The binder covers a largely helical surface on a type II toxin-antitoxin system RelE/ParE family toxin. Charged side chains along one target helix give way to a methionine and then to a hydrophobic loop.

Target sequence: MFFYKTPAGNEPVRNWLKVLPPEEKKSIGEDIKAVEMSWPIGLPLVRKMDAELWEVRTDLPNKISRVVFTVWKGFMVLLHGIMKKSQKTPQEDLELAKKRRNAVRRGGATDEE

Starting binder: MSELEKLLEIARKGIRTEAEARKAARALIAAGKSADGEEREFYREILRELIDVAIKNGWMEEI

Folding the sequences together gives this model.
């Protein structure tokens, strides 16, 4: 499992997790690991968003966490984190995740590590 | 009852390999898929304990 790294060297999902309350980070992290452990049978934790694009949903007391990922060469790559009460992933977030998926699958920046 | 006992037995007998942990995780997810609210949350709690065991044994990295 890898964190997507921007061209500038930032890891958006890692940084997003760091600023969450510890109990939320723990719940989200455990669900991500459960998906990695059971892949491709990630249901009901996982929803497919687009070709080679999925999200892990974690229900929290008053909100839903969504971590969007792709799978490349057998590895989960975490692309984007979203914290909202909304039933739908906003279009902006989906387009950002698609862009990052494409970069990962074309460039292979995580391949060497 | 019988399903609960099987899941507890898996946890208690000790998961000794990554392959065993992955098999147990898939079984817990499948059981939770067919369960309702409280029972589903119980299976999810066992799954979280299994993940913690896997991390402690070095089979998975903590996020």
């Amino acid at each position: 499992m890898f964190f997507y790294k921007t061209p500038a060297g930032n890891e958006p999902v890692r940084n997003w997790l760091k600023v969450l309350p510890p109990e939320e980070k723990k719940s989200i992290g455990e669900d991500i690991k459960a998906v990695e452990m059971s892949w491709p049978i990630g249901l009901p934790l996982v929803r497919k968003m687009d070709a080679e694009l999925w999200e892990v949903r974690t229900d929290l007391p008053n909100k839903i966490s969504r971590v969007v990922f792709t799978v490349w060469k057998g590895f989960m790559v975490l692309l984007h984190g979203i914290m909202k009460k909304s039933q739908k992933t906003p279009q902006e977030d989906l387009e950002l995740a698609k862009k990052r998926r494409n970069a990962v699958r074309r460039g292979g920046a995580t391949d060497e590590e | 009852m019988s399903e609960l006992e099987k899941l507890l037995e898996i946890a208690r007998k000790g998961i000794r390999t990554e392959a065993e942990a992955r098999k147990a995780a898939r079984a817990l997810i499948a059981a939770g898929k067919s369960a309702d609210g409280e029972e589903r949350e119980f299976y999810r709690e066992i799954l979280r304990e299994l993940i913690d065991v896997a991390i402690k044994n070095g089979w998975m990295e903590e996020i």

All structures and outcomes here come from computation, not from measurement. Each mutant is made from the baseline, the best design so far, and compared with it. Edited positions always belong to the binder.

## Mutant 1

What follows from R to M at position 44 and E to W at position 61?

Result: A predicted loss, so the starting design remains the baseline. Neither version can be placed reliably on the target, leaving no contacts to explain the difference.

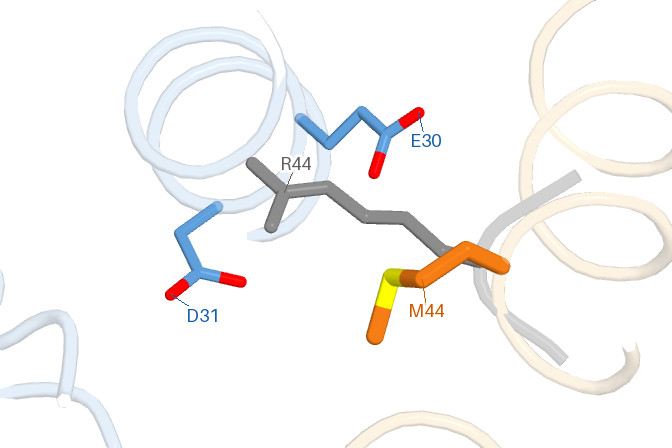
R to M at position 44 near target E30 and D31, with the old binder laid onto the new pose (old side chain gray, new orange, target blue). Each close-up shows one of several predicted models, with close polar atoms joined by dashes; the discussion ignores those that don't recur across predictions.

## Mutant 2

How do R to Q at position 26 and I to V at position 29 fare?

Result: They bring a predicted gain and enter the baseline. The binder now settles into a defined position, where Q26 in helix 2 rests against target S38 and I41, and V29 against target I41 and L45. Smaller side chains may let this helix approach the hydrophobic loop, though neither edit is tested alone.

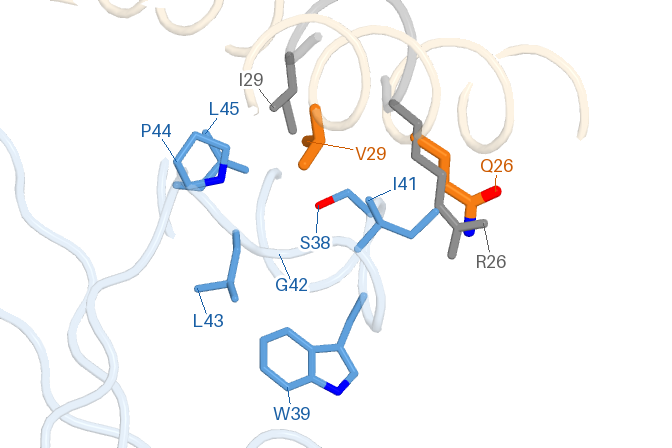
R to Q at position 26 and I to V at position 29, with target S38, I41 and L45.

## Mutant 3

What about A to I at position 35, M to L at position 60 and E to K at position 61?

Result: The predicted gain is large, and all three loop edits are kept. L60 retains methionine's contacts with target K33 and M37 and adds E36. K61 loses a backbone hydrogen bond to target K33, and I35 has no lasting partner.

Elsewhere, binder A25 and Q26 gain contacts with target S38, and binder R44 with target S27, while others lapse, including binder R48's salt bridge to target D31. The interface seems to resettle, and no single edit can take the credit.

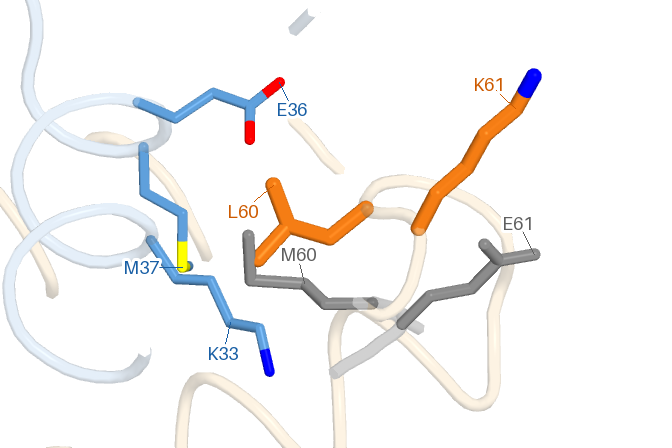
M to L at position 60 and E to K at position 61, with target K33, E36 and M37.

## Mutant 4

What does A to M at position 30 do?

Result: It causes a large predicted loss. A30, in helix 2, only grazes target L43, yet with methionine the binder has no reliable placement. There may be little room here for a longer side chain.

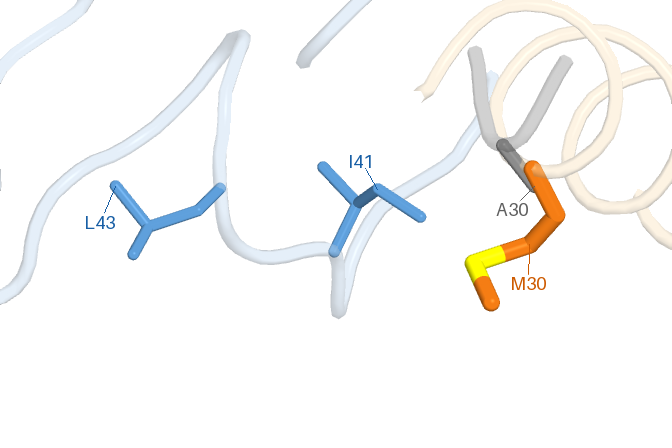
A to M at position 30, with target I41 and L43.

## Mutant 5

What comes of A to S at position 30, R to P at position 40 and R to T at position 48?

Result: A large predicted loss, with no dependable pose. In the baseline, R40 hydrogen-bonds to the backbone of target D59, and R48 forms a salt bridge with target E30. Both charges disappear, and proline may also distort helix 3. The serine's share is unknown.

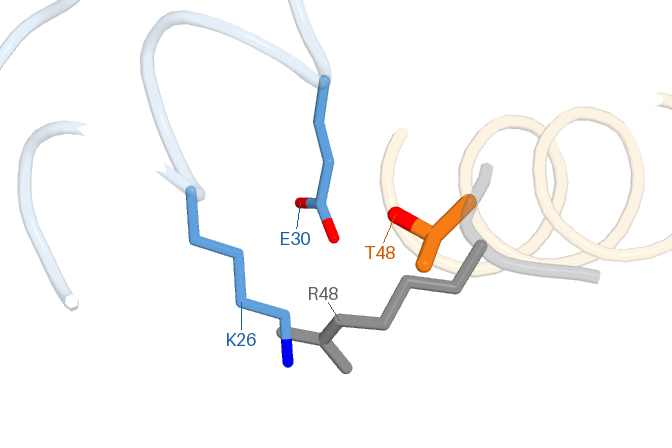
R to T at position 48, with target K26 and E30.

## Mutant 6

How does the binder respond to E to D at position 20, A to E at position 30 and A to I at position 31?

Result: With a large predicted loss. Positions 20 and 31 make no consistent contact before or after, and position 30 merely shifts from brushing target L43 to brushing P44. However, binder R22 loses its hydrogen bond to target E36, and binder V29 and A54 lose some packing. A charged glutamate beside the hydrophobic loop may displace helix 2.

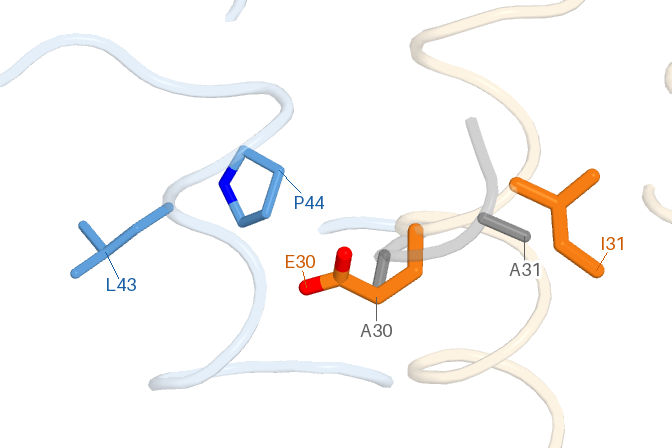
A to E at position 30 and A to I at position 31, with target L43 and P44.

## Mutant 7

What is the effect of R to H at position 44?

Result: This single edit gives a large predicted loss. From helix 3, R44 forms salt bridges with target E30 and D31 and hydrogen-bonds to the backbone of target S27. Histidine is shorter and mostly uncharged, which probably explains why the binder's placement becomes uncertain.

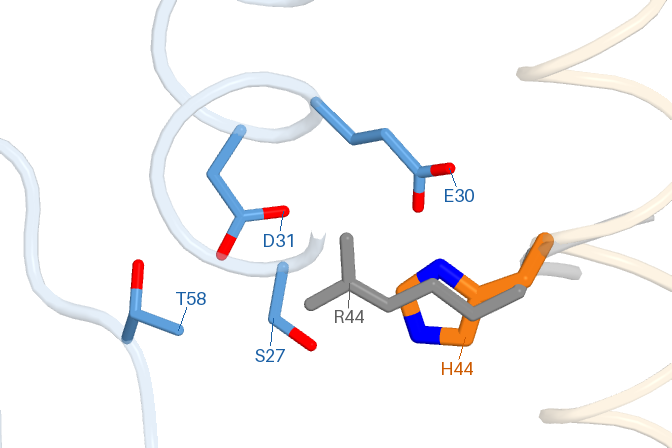
R to H at position 44, with target S27, E30 and D31.

## Mutant 8

What happens with A to L at position 21 and K to R at position 33?

Result: A predicted gain makes this the baseline. Where A21 hardly reaches target M37, L21 packs against it. Binder R33 lies against target P44 as the lysine does, while binder A54 loses its packing with M37. Better burial of the methionine is a plausible cause, but these helix 2 edits are not tested separately.

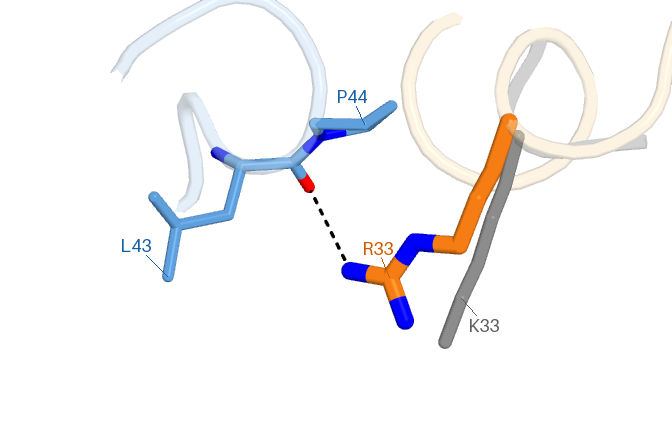
K to R at binder position 33, with target L43 and P44.

## Mutant 9

How do V to I at position 29 and R to D at position 48 compare with the baseline?

Result: The pair produces a large predicted loss and no trustworthy pose. Aspartate puts a negative charge where R48 pairs with target E30, so repulsion is likely. Isoleucine may also crowd the spot where V29 meets target L45.

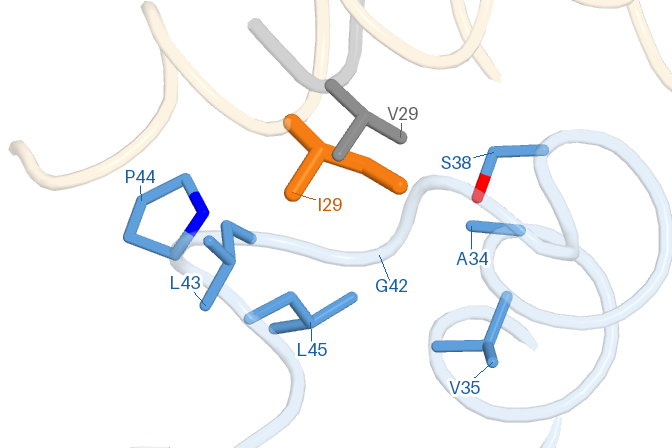
V to I at position 29, with target S38, P44 and L45.

## Mutant 10

What follows from L to N at position 47 and I to V at position 51?

Result: The predicted loss is large. L47 lies against target E30 and A34, whereas N47 offers a hydrogen bond to the E30 backbone instead. V51 keeps target K33 and M37 but no longer reaches E30. The polar bond apparently cannot make up for thinner hydrophobic packing along helix 3.

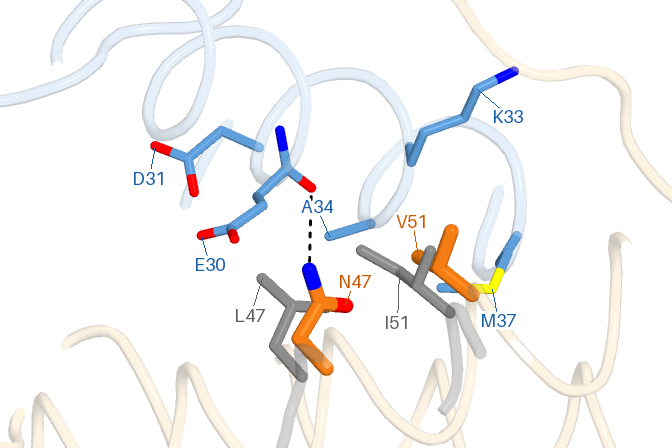
L to N at position 47 and I to V at position 51, with target E30, K33, A34 and M37.

## Mutant 11

What about R to S at position 44, R to W at position 48 and I to F at position 63?

Result: A large predicted loss follows, and the pose is unresolved. The arginine salt bridges to target E30 and D31 cannot form, which may be explanation enough. I63 nestles among target M1, G29, I32 and K33, and whether phenylalanine fits there remains open.

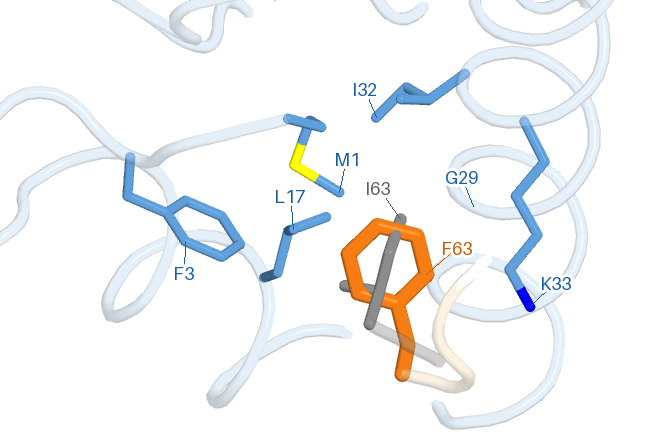
I to F at position 63, with target M1, G29, I32 and K33.

## Mutant 12

What does R to H at position 16 do?

Result: It yields a predicted gain and is carried forward. Neither side chain at this loop position holds a target contact. Binder V29 picks up target I41, and binder I63 trades target G29 for F3, but the contacts offer no direct explanation.

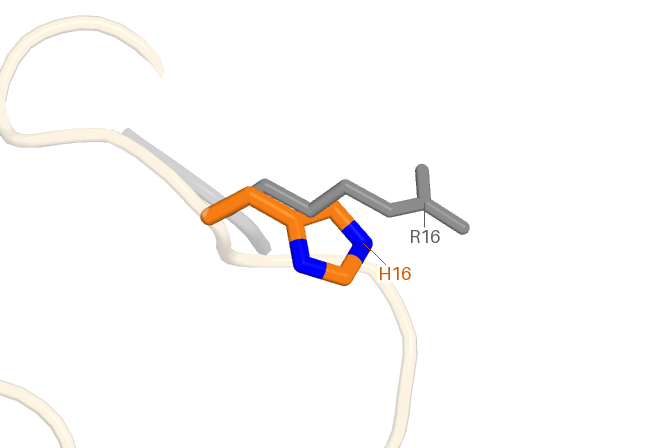
R to H at position 16, with no target residue near enough to draw.

## Mutant 13

How do R to L at position 22 and E to M at position 62 fare?

Result: They bring a large predicted loss, leaving no reliable placement. R22, in helix 2, hydrogen-bonds to the backbone of target E36, M37 and W39, which a leucine side chain cannot do. Since E62 only skims target K33, losing the arginine is the likelier cause.

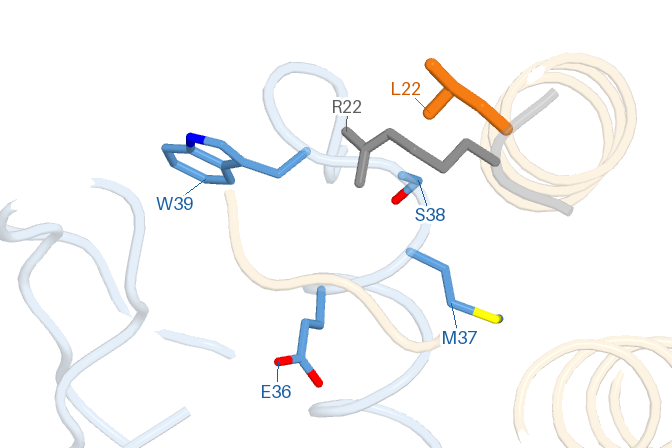
R to L at position 22, with target E36, M37 and W39.

## Mutant 14

What comes of R to I at position 22, R to D at position 44 and L to N at position 47?

Result: The outcome is a large predicted loss, without a settled pose. The edits remove R22's bonds to the target backbone, reverse the charge facing target E30 and D31, and replace the leucine covering target A34. Any of these could contribute.

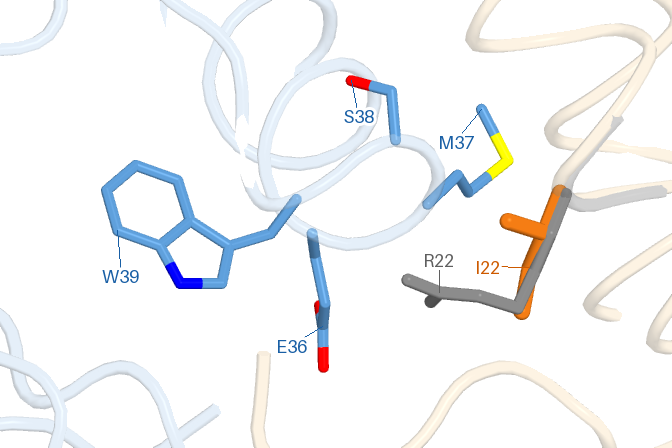
R to I at position 22 near target E36, M37 and W39, with the mutant laid onto the earlier design's pose.

## Mutant 15

What happens with A to V at position 25 and R to Q at position 44?

Result: A large predicted loss, and placement is uncertain. Glutamine can hydrogen-bond but lacks the charge for salt bridges with target E30 and D31. Valine may also be too bulky where A25 sits against target M37 and S38.

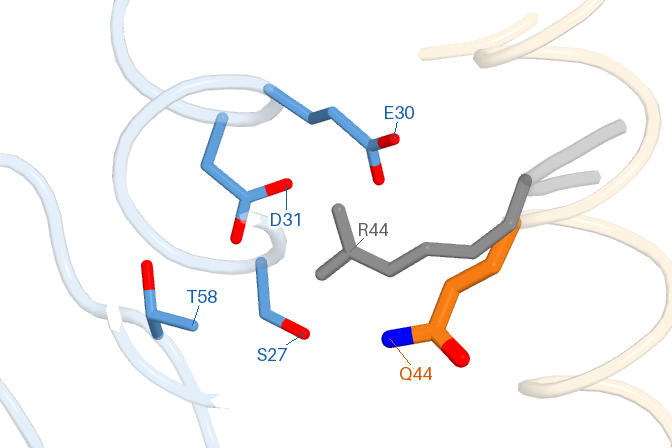
R to Q at position 44, with target S27, E30 and D31.

## Mutant 16

What is the effect of A to G at position 54 and E to P at position 62?

Result: There is a predicted gain, and both edits join the baseline. Faint contacts of A54 with target M37 and of E62 with target K33 vanish. Binder K61 regains its backbone hydrogen bond to target K33, and binder I63 returns from target F3 to G29, while binder A25 and L60 shed some packing. Proline may steady the binder's tail, although its effect cannot be separated from glycine's.

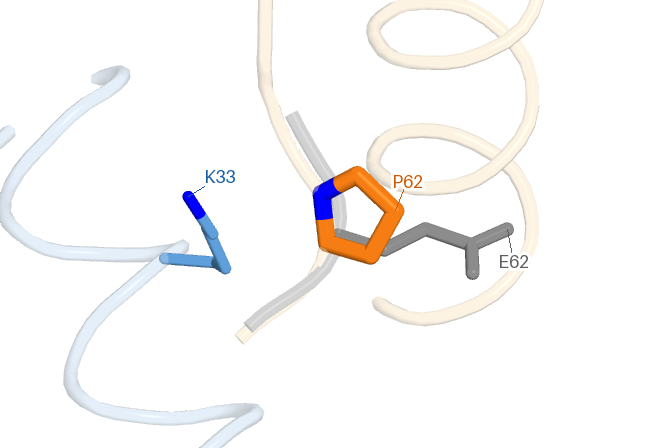
E to P at position 62, with target K33.

## Mutant 17

How does the binder respond to R to A at position 44 and R to K at position 48?

Result: It suffers a large predicted loss, and the baseline stands. Neither new residue keeps a stable target contact, and binder V29 loses its packing against target I41 and L45. Lysine preserves the charge at position 48 but not the salt bridge to target E30, at least when R44 is also gone.

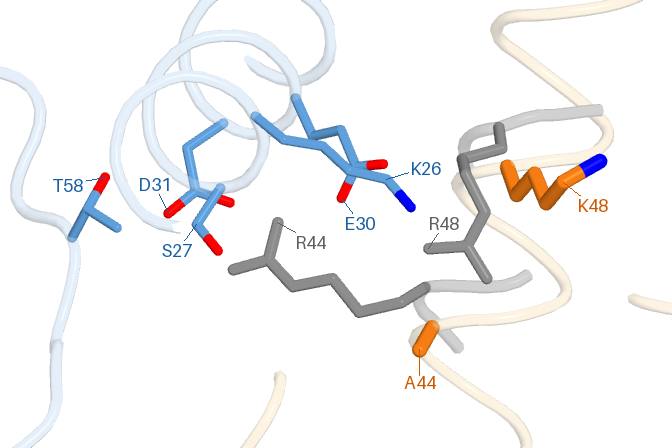
R to A at position 44 and R to K at position 48, with target K26, S27, E30 and D31.

## What the target wants

The best design is mutant 16, a large predicted gain over the start, with a confidently modelled interface. It carries the edits of mutants 2, 3, 8, 12 and 16.

Final binder: MSELEKLLEIARKGIHTEAELRKAAQALVAAGRSIDGEEREFYREILRELIDVGIKNGWLKPI

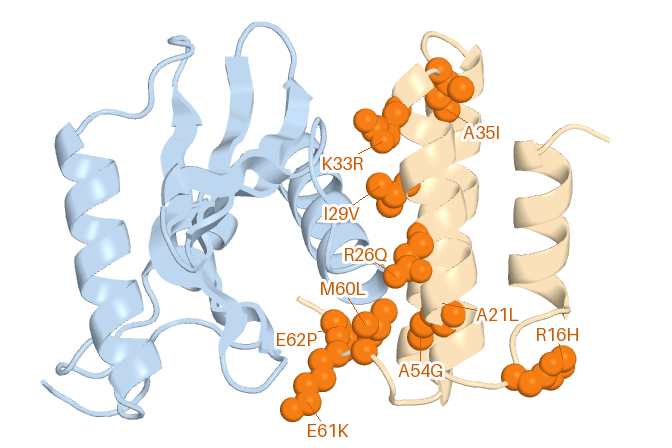
The final complex, with the target pale blue, the binder pale orange and side chains that differ from the start as orange spheres.

The predictions favor arginine at binder positions 44 and 48, facing the acidic patch of target E30 and D31, and at position 22, reaching the target backbone around M37. The evidence is firmest for R44, the only one of these edited alone.

They also favor hydrophobic cover: binder L21, A25, L50 and L60 around target M37, binder L47 and I51 along the target helix, and binder V29 against target I41 and L45. At the edges, binder Q26 hydrogen-bonds to target S38, binder R33 rests on target P44, and binder I63 tucks beside target M1 and I32.

The predictions argue against neutralizing or reversing the charge that faces the acidic patch and against adding bulk at position 30. More tentatively, they disfavor a hydrophobic side chain at position 22 and polar or smaller ones at positions 47 and 51.